User: An arginine on one helix of my target meets two phenylalanines and an aspartate of a 65-residue minibinder. The target is an OmpA-like domain-containing protein from Gammaproteobacteria.

Target: MLTNVASGRASLDPDFFDVITRITDVVAETPGNIVVAGHTDNIPISTQRFRSNWELSSARAVTVVHAMLSNSDLDPARVLIEGHADSNPLAPNDSRENRAKNRRVELVIERGQDEESGEVLNVSE

Starting binder: QDYPDGDFSFALVKAEKDENGVRFTFVDVEDSEEKREKAREEAIEFRKNTSDEDLESLLASLFNQ

Backbone model:
């Protein structure tokens, strides 16, 4: 199967949709908030679609949220979207490889709630 | 660098547990089959090497392990 969908839009990475769908099926049943945080590398952007890295990072997060909300069991009120631009790099922005690591979305499934579980593991150190 | 008008594509490259819960990291995959395949291989390898049982329990139910 050489399914090179070079355009990339009509046939998005099946691993992305598969992973998001599976995470969402589990998360829809858990309490707590879901934070979707988008990030960019340090290369400034100004295009018709995105006027800044703030818009780009927010759009990345929105894309993940849209995929999650395709599951109607997920309560949208639990979702928080964050756009961080290049303010929180994962790796230094000093090479193509490291910049690619910064072009990312982090999906955080929070556990810090005390209603349905009745138990919150807040002992830390 | 201009971003195309199309949808973003991502690959999971990291899953970890911390005091806040579970964190998944998805890297934006450039519109290139070669880079997509590399990111997929890294995501698979990362999951094989993750030994955090709480994260793997969540991931296992997510991926039907």
């Amino acid at each position: 199967m050489l399914t090179n969908v070079a355009s990339g839009r009509a046939s998005l990475d099946p691993d992305f949709f598969d992973v998001i769908t599976r995470i969402t099926d589990v998360v829809a049943e858990t309490p707590g908030n879901i934070v979707v945080a988008g990030h960019t590398d340090n290369i400034p952007i100004s295009t018709q679609r995105f006027r800044s890295n703030w818009e780009l990072s927010s759009a990345r997060a929105v894309t993940v949220v849209h995929a999650m909300l395709s599951n109607s069991d997920l309560d949208p009120a639990r979702v928080l979207i964050e756009g961080h631009a290049d303010s929180n790099p994962l790796a230094p922005n000093d090479s193509r490889e490291n910049r690619a690591k910064n072009r990312r979305v982090e999906l955080v499934i929070e556990r810090g709630q005390d209603e349905e579980s009745g138990e919150v593991l807040n002992v830390s150190e | 660098q201009d971003y195309p008008d199309g949808d973003f594509s991502f690959a999971l490259v990291k899953a970890e547990k911390d005091e806040n819960g579970v964190r998944f990291t998805f890297v934006d995959v450039e519109d290139s089959e070669e880079k997509r395949e590399k990111a997929r291989e890294e995501a698979i390898e990362f999951r094989k090497n993750t030994s955090d049982e709480d994260l793997e329990s969540l991931l296992a139910s997510l991926f039907n392990q």

How do they fit together?

Model: That arginine is target R60, touched by binder F8 and F10 and salt-bridged to binder D28. The binder's second strand pairs with the target's backbone from R103 to R111, laying binder F24 and F26 against hydrophobic side chains. All structures and outcomes here are predictions, with no binding measurements behind them. Each round is compared with the working design, the best so far.

User: Round 1 makes the binder mutations Y3→Q, R36→L and R40→N. What happens?

Model: They are predicted to be neutral, so the starting binder remains the working design. Loop residue 3 keeps target F50 but loses I45 and L56. In the first helix, position 40 gives up salt bridges to target D13 and D15, and position 36 has no stable contact. The lost contacts appear dispensable here.

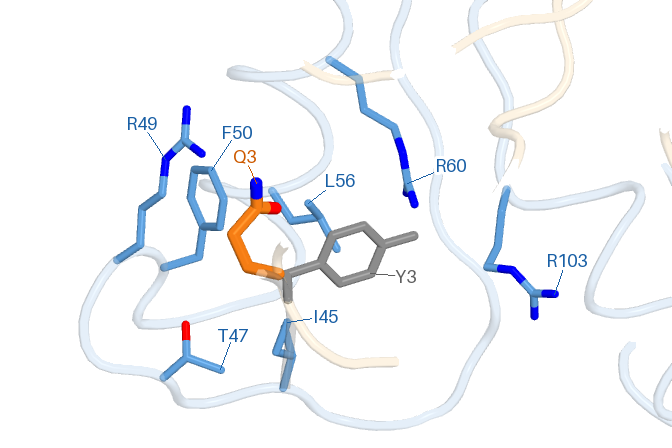
Y3→Q near target I45, F50 and L56, with the old side chain gray, the new one orange and target residues blue. These views use one predicted model apiece and draw its polar contacts as dashes; a bond that most other predictions lack is treated as absent in the text.

User: What about F8→L, F26→E and L62→I in round 2?

Model: The calculation strongly disfavors them, and no reliable binding mode emerges. In the working design, F26 sits among target F16, V19, I20 and L107. Burying a carboxylate there is probably costly, though the other mutations may contribute.

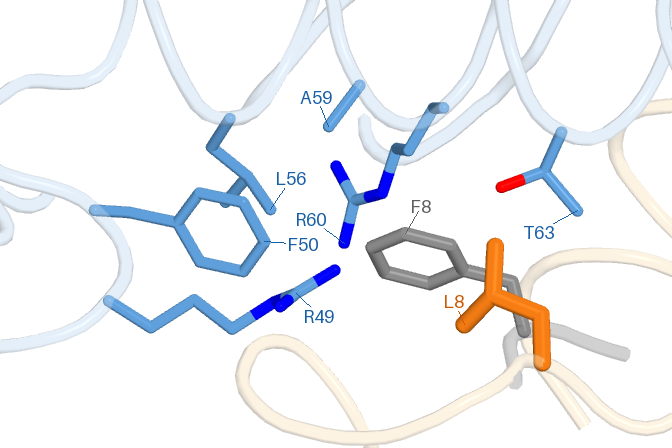
F8→L beside target F50, L56, R60 and T63.

User: Round 3 tries V22→F, F24→M and D31→H.

Model: This is a poorer predicted binder. The strand pairing holds and F22 adds side-chain contact with target I109, but M24 no longer reaches that residue. Loop position 31 stays uninvolved. Flexible methionine may fill the space less well than a ring.

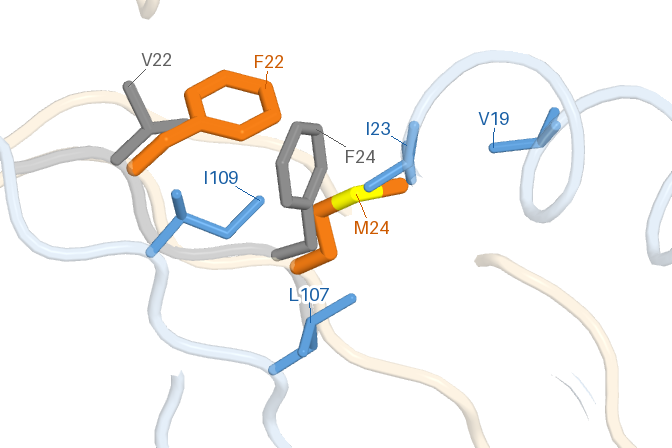
F24→M and V22→F with target I23, L107 and I109.

User: And round 4, with G6→Y, L12→H and F26→R?

Model: These are expected to hurt badly, leaving the binder's placement uncertain. Originally, G6's backbone bonds to target R49 and first-strand L12 touches target V19. A charge in F26's hydrophobic surroundings is again a plausible cause, although it is not isolated.

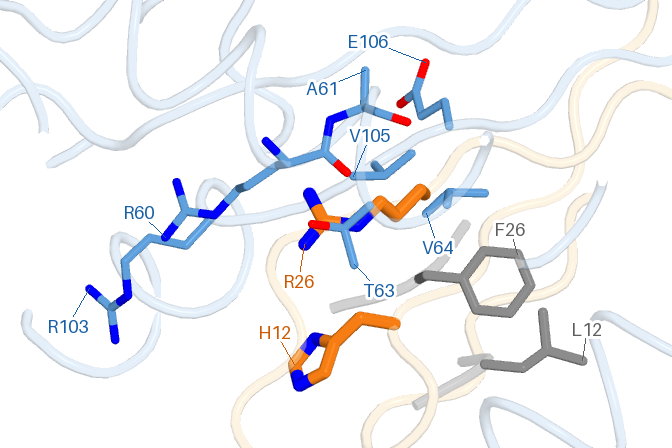
F26→R and L12→H laid onto the earlier pose, near target R60, V64 and V105.

User: How do D5→Q and D31→Y fare in round 5?

Model: They make no clear difference in silico and are dropped. Position 5 loses its backbone hydrogen bond to target R49, Y31 only grazes target A6, and binder L59 picks up target I23. Neither loop position seems decisive.

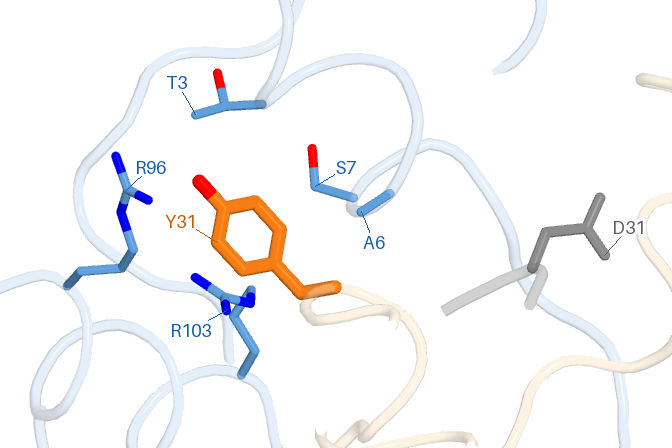
D31→Y near target T3, A6 and S7, with the old binder laid onto the new pose.

User: Round 6 pairs Y3→E with F8→L.

Model: The pair is predicted to be neutral, so the starting binder stays. The smaller L8 keeps target A59, R60 and T63 but loses F50 and L56. Binder E3 trades hydrophobic contacts for a hydrogen bond to target T47. New contacts with target R111 and T30 may offset the losses.

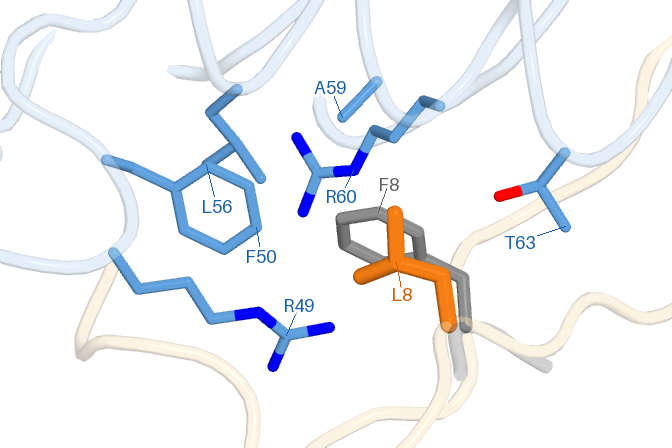
F8→L with target F50, L56, A59, R60 and T63.

User: What do A43→N and E56→R do in round 7?

Model: They are expected to help, and this becomes the working design. Neither position had a stable contact before. Now N43, in the first helix, lies against target D15 and V19, while R56, in the second, touches target V26 and salt-bridges to target E29. Longer reach and complementary charge plausibly engage both helices, but their contributions cannot be separated.

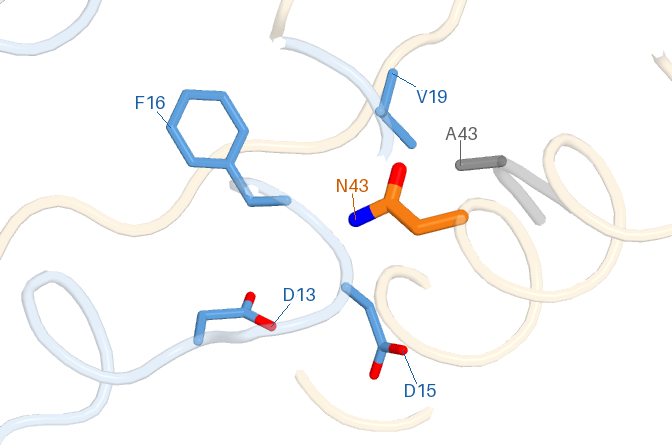
A43→N near target D15 and V19, with the old binder laid onto the new pose.

User: Round 8 brings F46→S and R47→Y.

Model: The variant underperforms in silico and is set aside. In the first helix, F46 rested on target V19, and R47 formed salt bridges with target D15 and D18. Neither replacement holds a contact, and the binder shifts, suggesting that this stretch helps seat it.

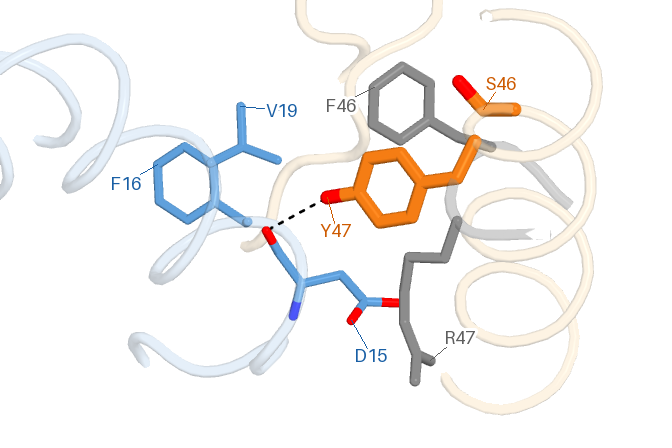
R47→Y and F46→S near target D15, F16 and V19, with the old binder laid onto the new pose.

User: And D7→Y with R47→L in round 9?

Model: The calculation favors them, and both are carried forward. Loop residue D7 hardly reached the target, whereas Y7 lies against target S11 and D13, hydrogen-bonding to the latter. L47 sacrifices the salt bridges but fits against target D18, V19 and R22. Close packing may serve as well as charge there, or tyrosine may supply the gain.

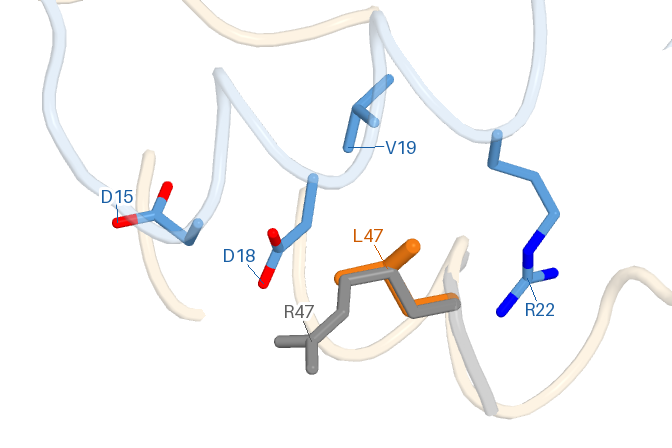
R47→L among target D15, D18, V19 and R22.

User: Round 10 tests Y7→M and F24→R.

Model: This is a far poorer predicted binder, and it docks differently. R24 abandons target I23, L107 and I109, loses its strand hydrogen bonding and salt-bridges to target E82. M7 cannot keep tyrosine's bond to target D13. The hydrophobic patch probably rejects the charge.

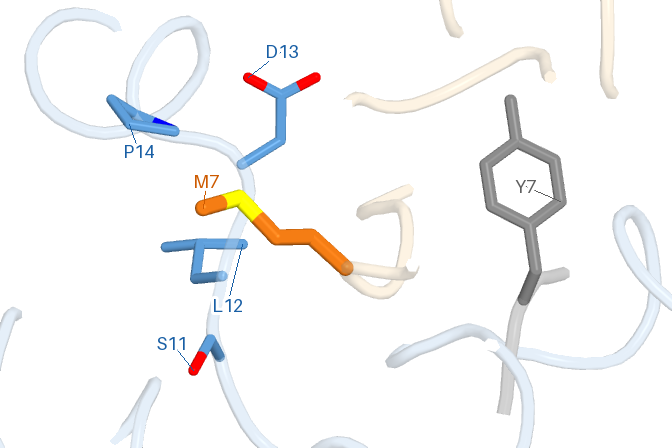
Y7→M near target L12, D13 and P14, with the old binder laid onto the new pose.

User: What comes of N20→D, G21→A and F63→Y in round 11?

Model: They are predicted to be beneficial, and all join the working design. D20 retains backbone pairing with target R111, and A21 only brushes the target strand. In the second helix, F63 touched target T30 and P31, whereas Y63 covers target P31, R111 and G112 and hydrogen-bonds to the G112 backbone. Its added hydroxyl is an attractive explanation, though untested alone.

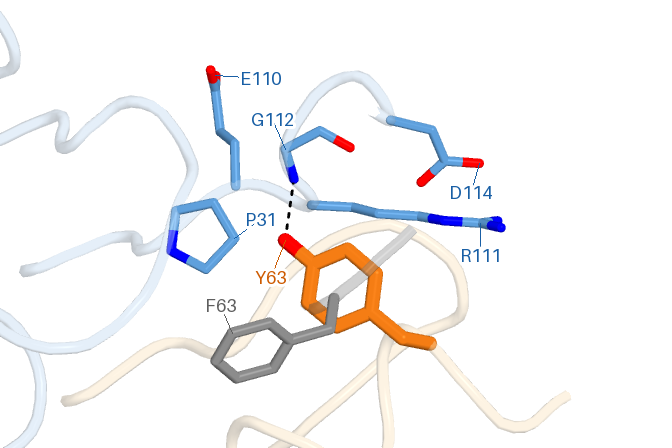
F63→Y near target P31, R111 and G112, with the old binder laid onto the new pose.

User: Round 12 combines E19→K, V27→L and D52→S.

Model: The calculation has no clear preference, so none is kept. Strand residue L27 reaches target K101, but second-helix position 52 loses its salt bridge to target R22, and position 19 remains peripheral. Gain and loss may cancel.

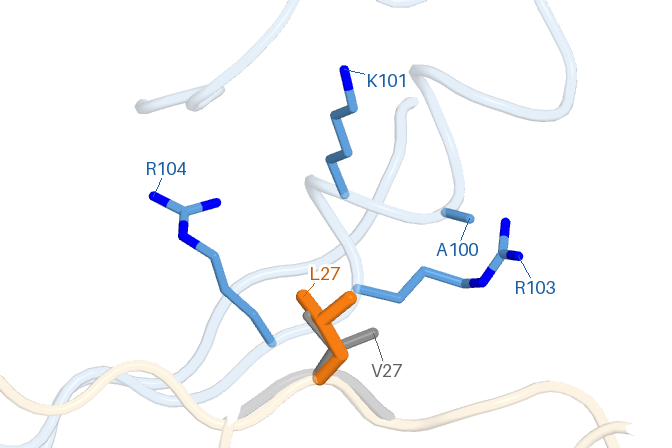
V27→L beside target A100, K101, R103 and R104.

User: How about F8→L and I44→E in round 13?

Model: Together they are predicted to be deleterious. L8 loses target F50, L56 and A59, along with backbone pairing to target S11 that F8 lacked in round 6. In the first helix, E44 brings a negative charge near target D15, which loses its hydrogen bond to binder N43. Either lost packing or repulsion could be responsible.

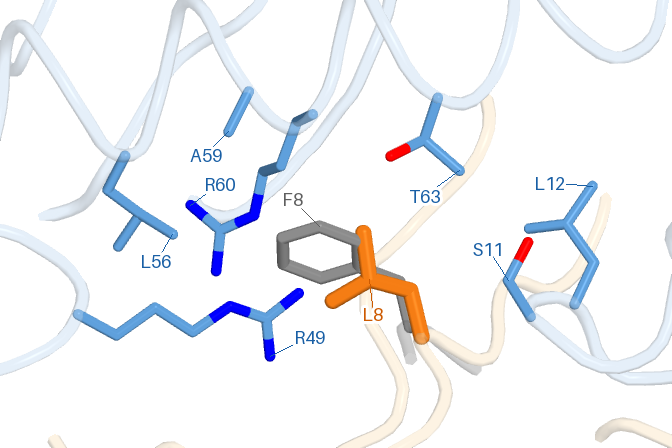
F8→L with target S11, L56, A59, R60 and T63.

User: Round 14 makes A21→E, V22→D and R56→K.

Model: These are expected to hurt greatly. E21 gains contact with target V108 and D22 a salt bridge to target R111, but K56 loses the bridge to target E29, and binder L59 leaves target V27 and I109. A loosened second helix may outweigh the gains, and aspartate generally suits strands less well than valine.

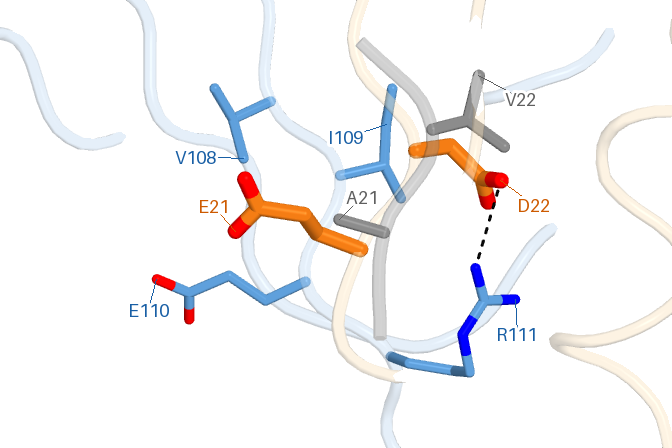
V22→D and A21→E along target V108, I109, E110 and R111.

User: What of D28→E and R36→Y in round 15?

Model: The calculation disfavors them. The longer E28 keeps the salt bridge to target R60 but no longer nestles against it, while Y36 makes no lasting contact. Nearby, binder F24, T25 and F26 lose packing with target I109, R104 and V105, respectively, which suggests a less snug strand.

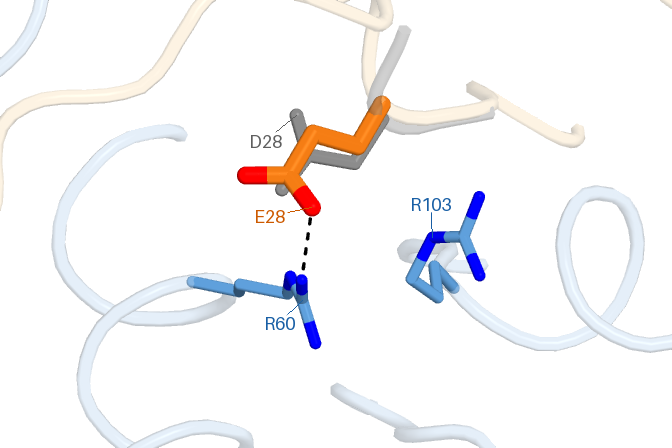
D28→E beside target R60 and R103.

User: Round 16 tries F24→N and L62→Y.

Model: This underperforms severely in silico, with no dependable arrangement of the complex. Small, polar asparagine is a poor substitute for a ring against target I23, L107 and I109. That reading fits the other replacements of F24, although changing L62, which touched target R111, may also matter.

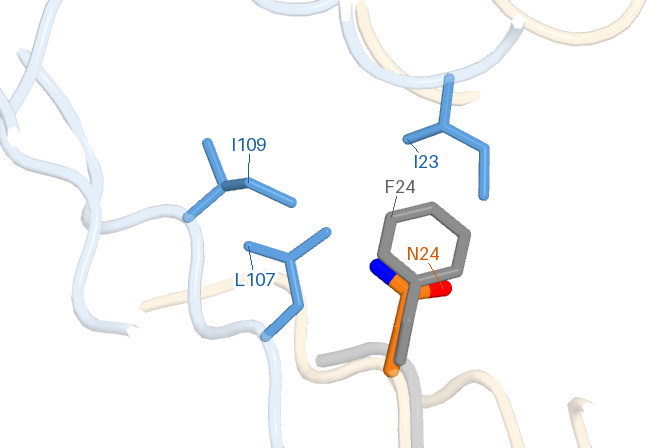
F24→N with target I23, L107 and I109.

User: And D5→E with D28→E in round 17?

Model: They are predicted to be neutral and are not adopted. Position 5 still just skims target R49, and E28 again keeps its bridge to target R60 and backbone pairing with target R103. Glutamate therefore seems tolerable, and the contacts do not clearly explain round 15's decline.

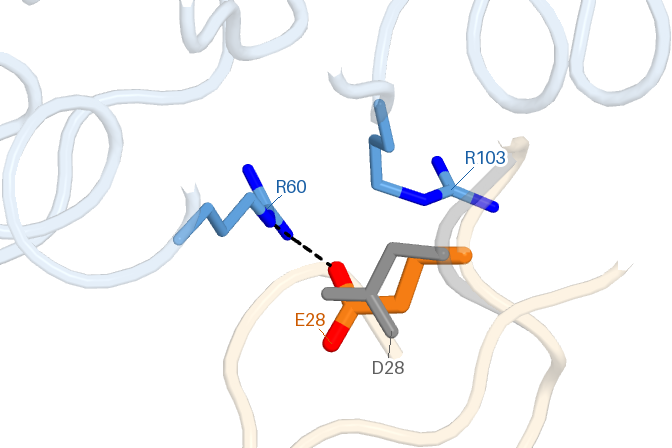
D28→E near target R60 and R103.

User: Round 18 applies Y7→D and L47→R.

Model: The result is a much poorer predicted binder. This reverses round 9: R47 regains salt bridges to target D15 and D18, but binder positions 7 and 9 lose hydrogen bonds to target D13, and binder N43 loses its bond to target D15. The restored bridges apparently cannot replace what Y7 and L47 provide together.

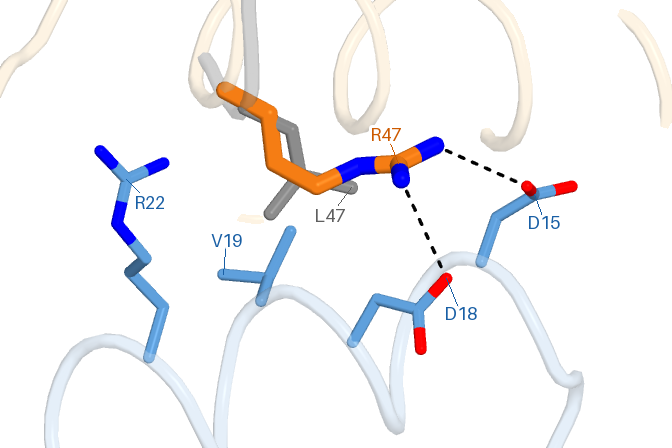
L47→R among target D15, D18, V19 and R22.

User: What do F8→L and Y63→G do in round 19?

Model: They are strongly disfavored by the calculation. L8 retains only target T63, while G63 loses target R111 and G112 and scarcely reaches P31. Trimming both rings probably weakens two separate parts of the interface, and glycine may also destabilize the helix.

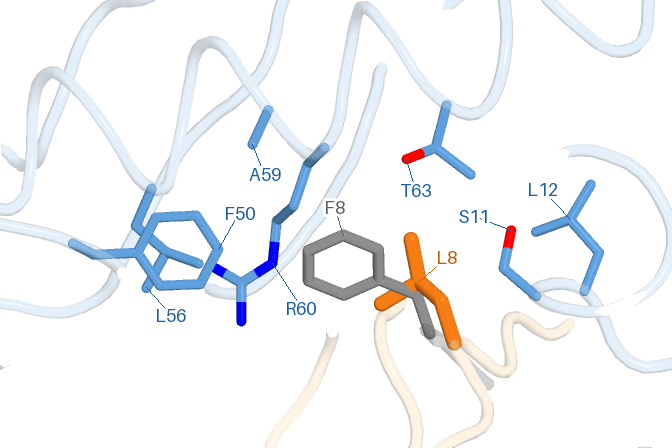
F8→L near target S11, F50, L56, R60 and T63.

User: Which design comes out best overall?

Model: The working design from round 11, carrying D7→Y, N20→D, G21→A, A43→N, R47→L, E56→R and F63→Y. It far outperforms the start in silico, with a confidently predicted interface.

Final binder: QDYPDGYFSFALVKAEKDEDAVRFTFVDVEDSEEKREKAREENIEFLKNTSDEDLRSLLASLYNQ

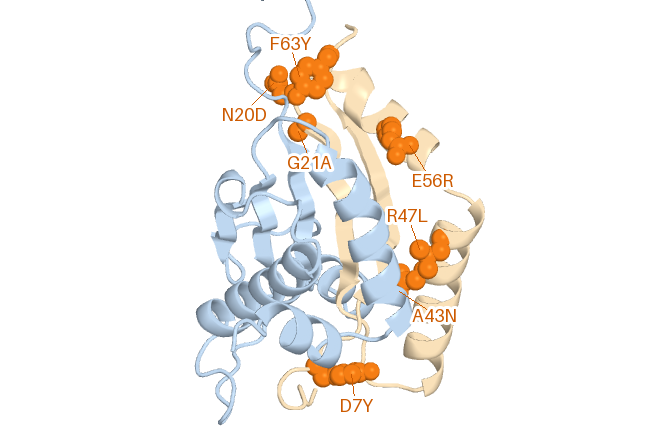
The final complex, with the target pale blue, the binder pale orange and side chains that differ from the start as orange spheres.

User: What does this target want from a binder?

Model: The predictions favor a strand paired along target R103 to R111, with phenylalanines at binder positions 24 and 26 covering the hydrophobic surface around target I23 and L107. Around target R60, they favor binder F8 and F10 with an acidic residue at 28.

Beyond that core, the favored designs combine packing with polar bonds: binder Y7 at target D13, binder N43 at target D15, and binder Y63 at target G112. Binder F46, L47, L55 and L59 offer nonpolar surface to the target helix bearing V19 and V26, while binder R56 complements target E29.

Because mutations came in groups, individual preferences remain inferences. The predictions argue most against charged or small polar residues at 24 and charges at 26. They also caution against shrinking the rings at 8, 46 and 63, placing acids at 21, 22 or 44, and trading close packing for extra salt bridges.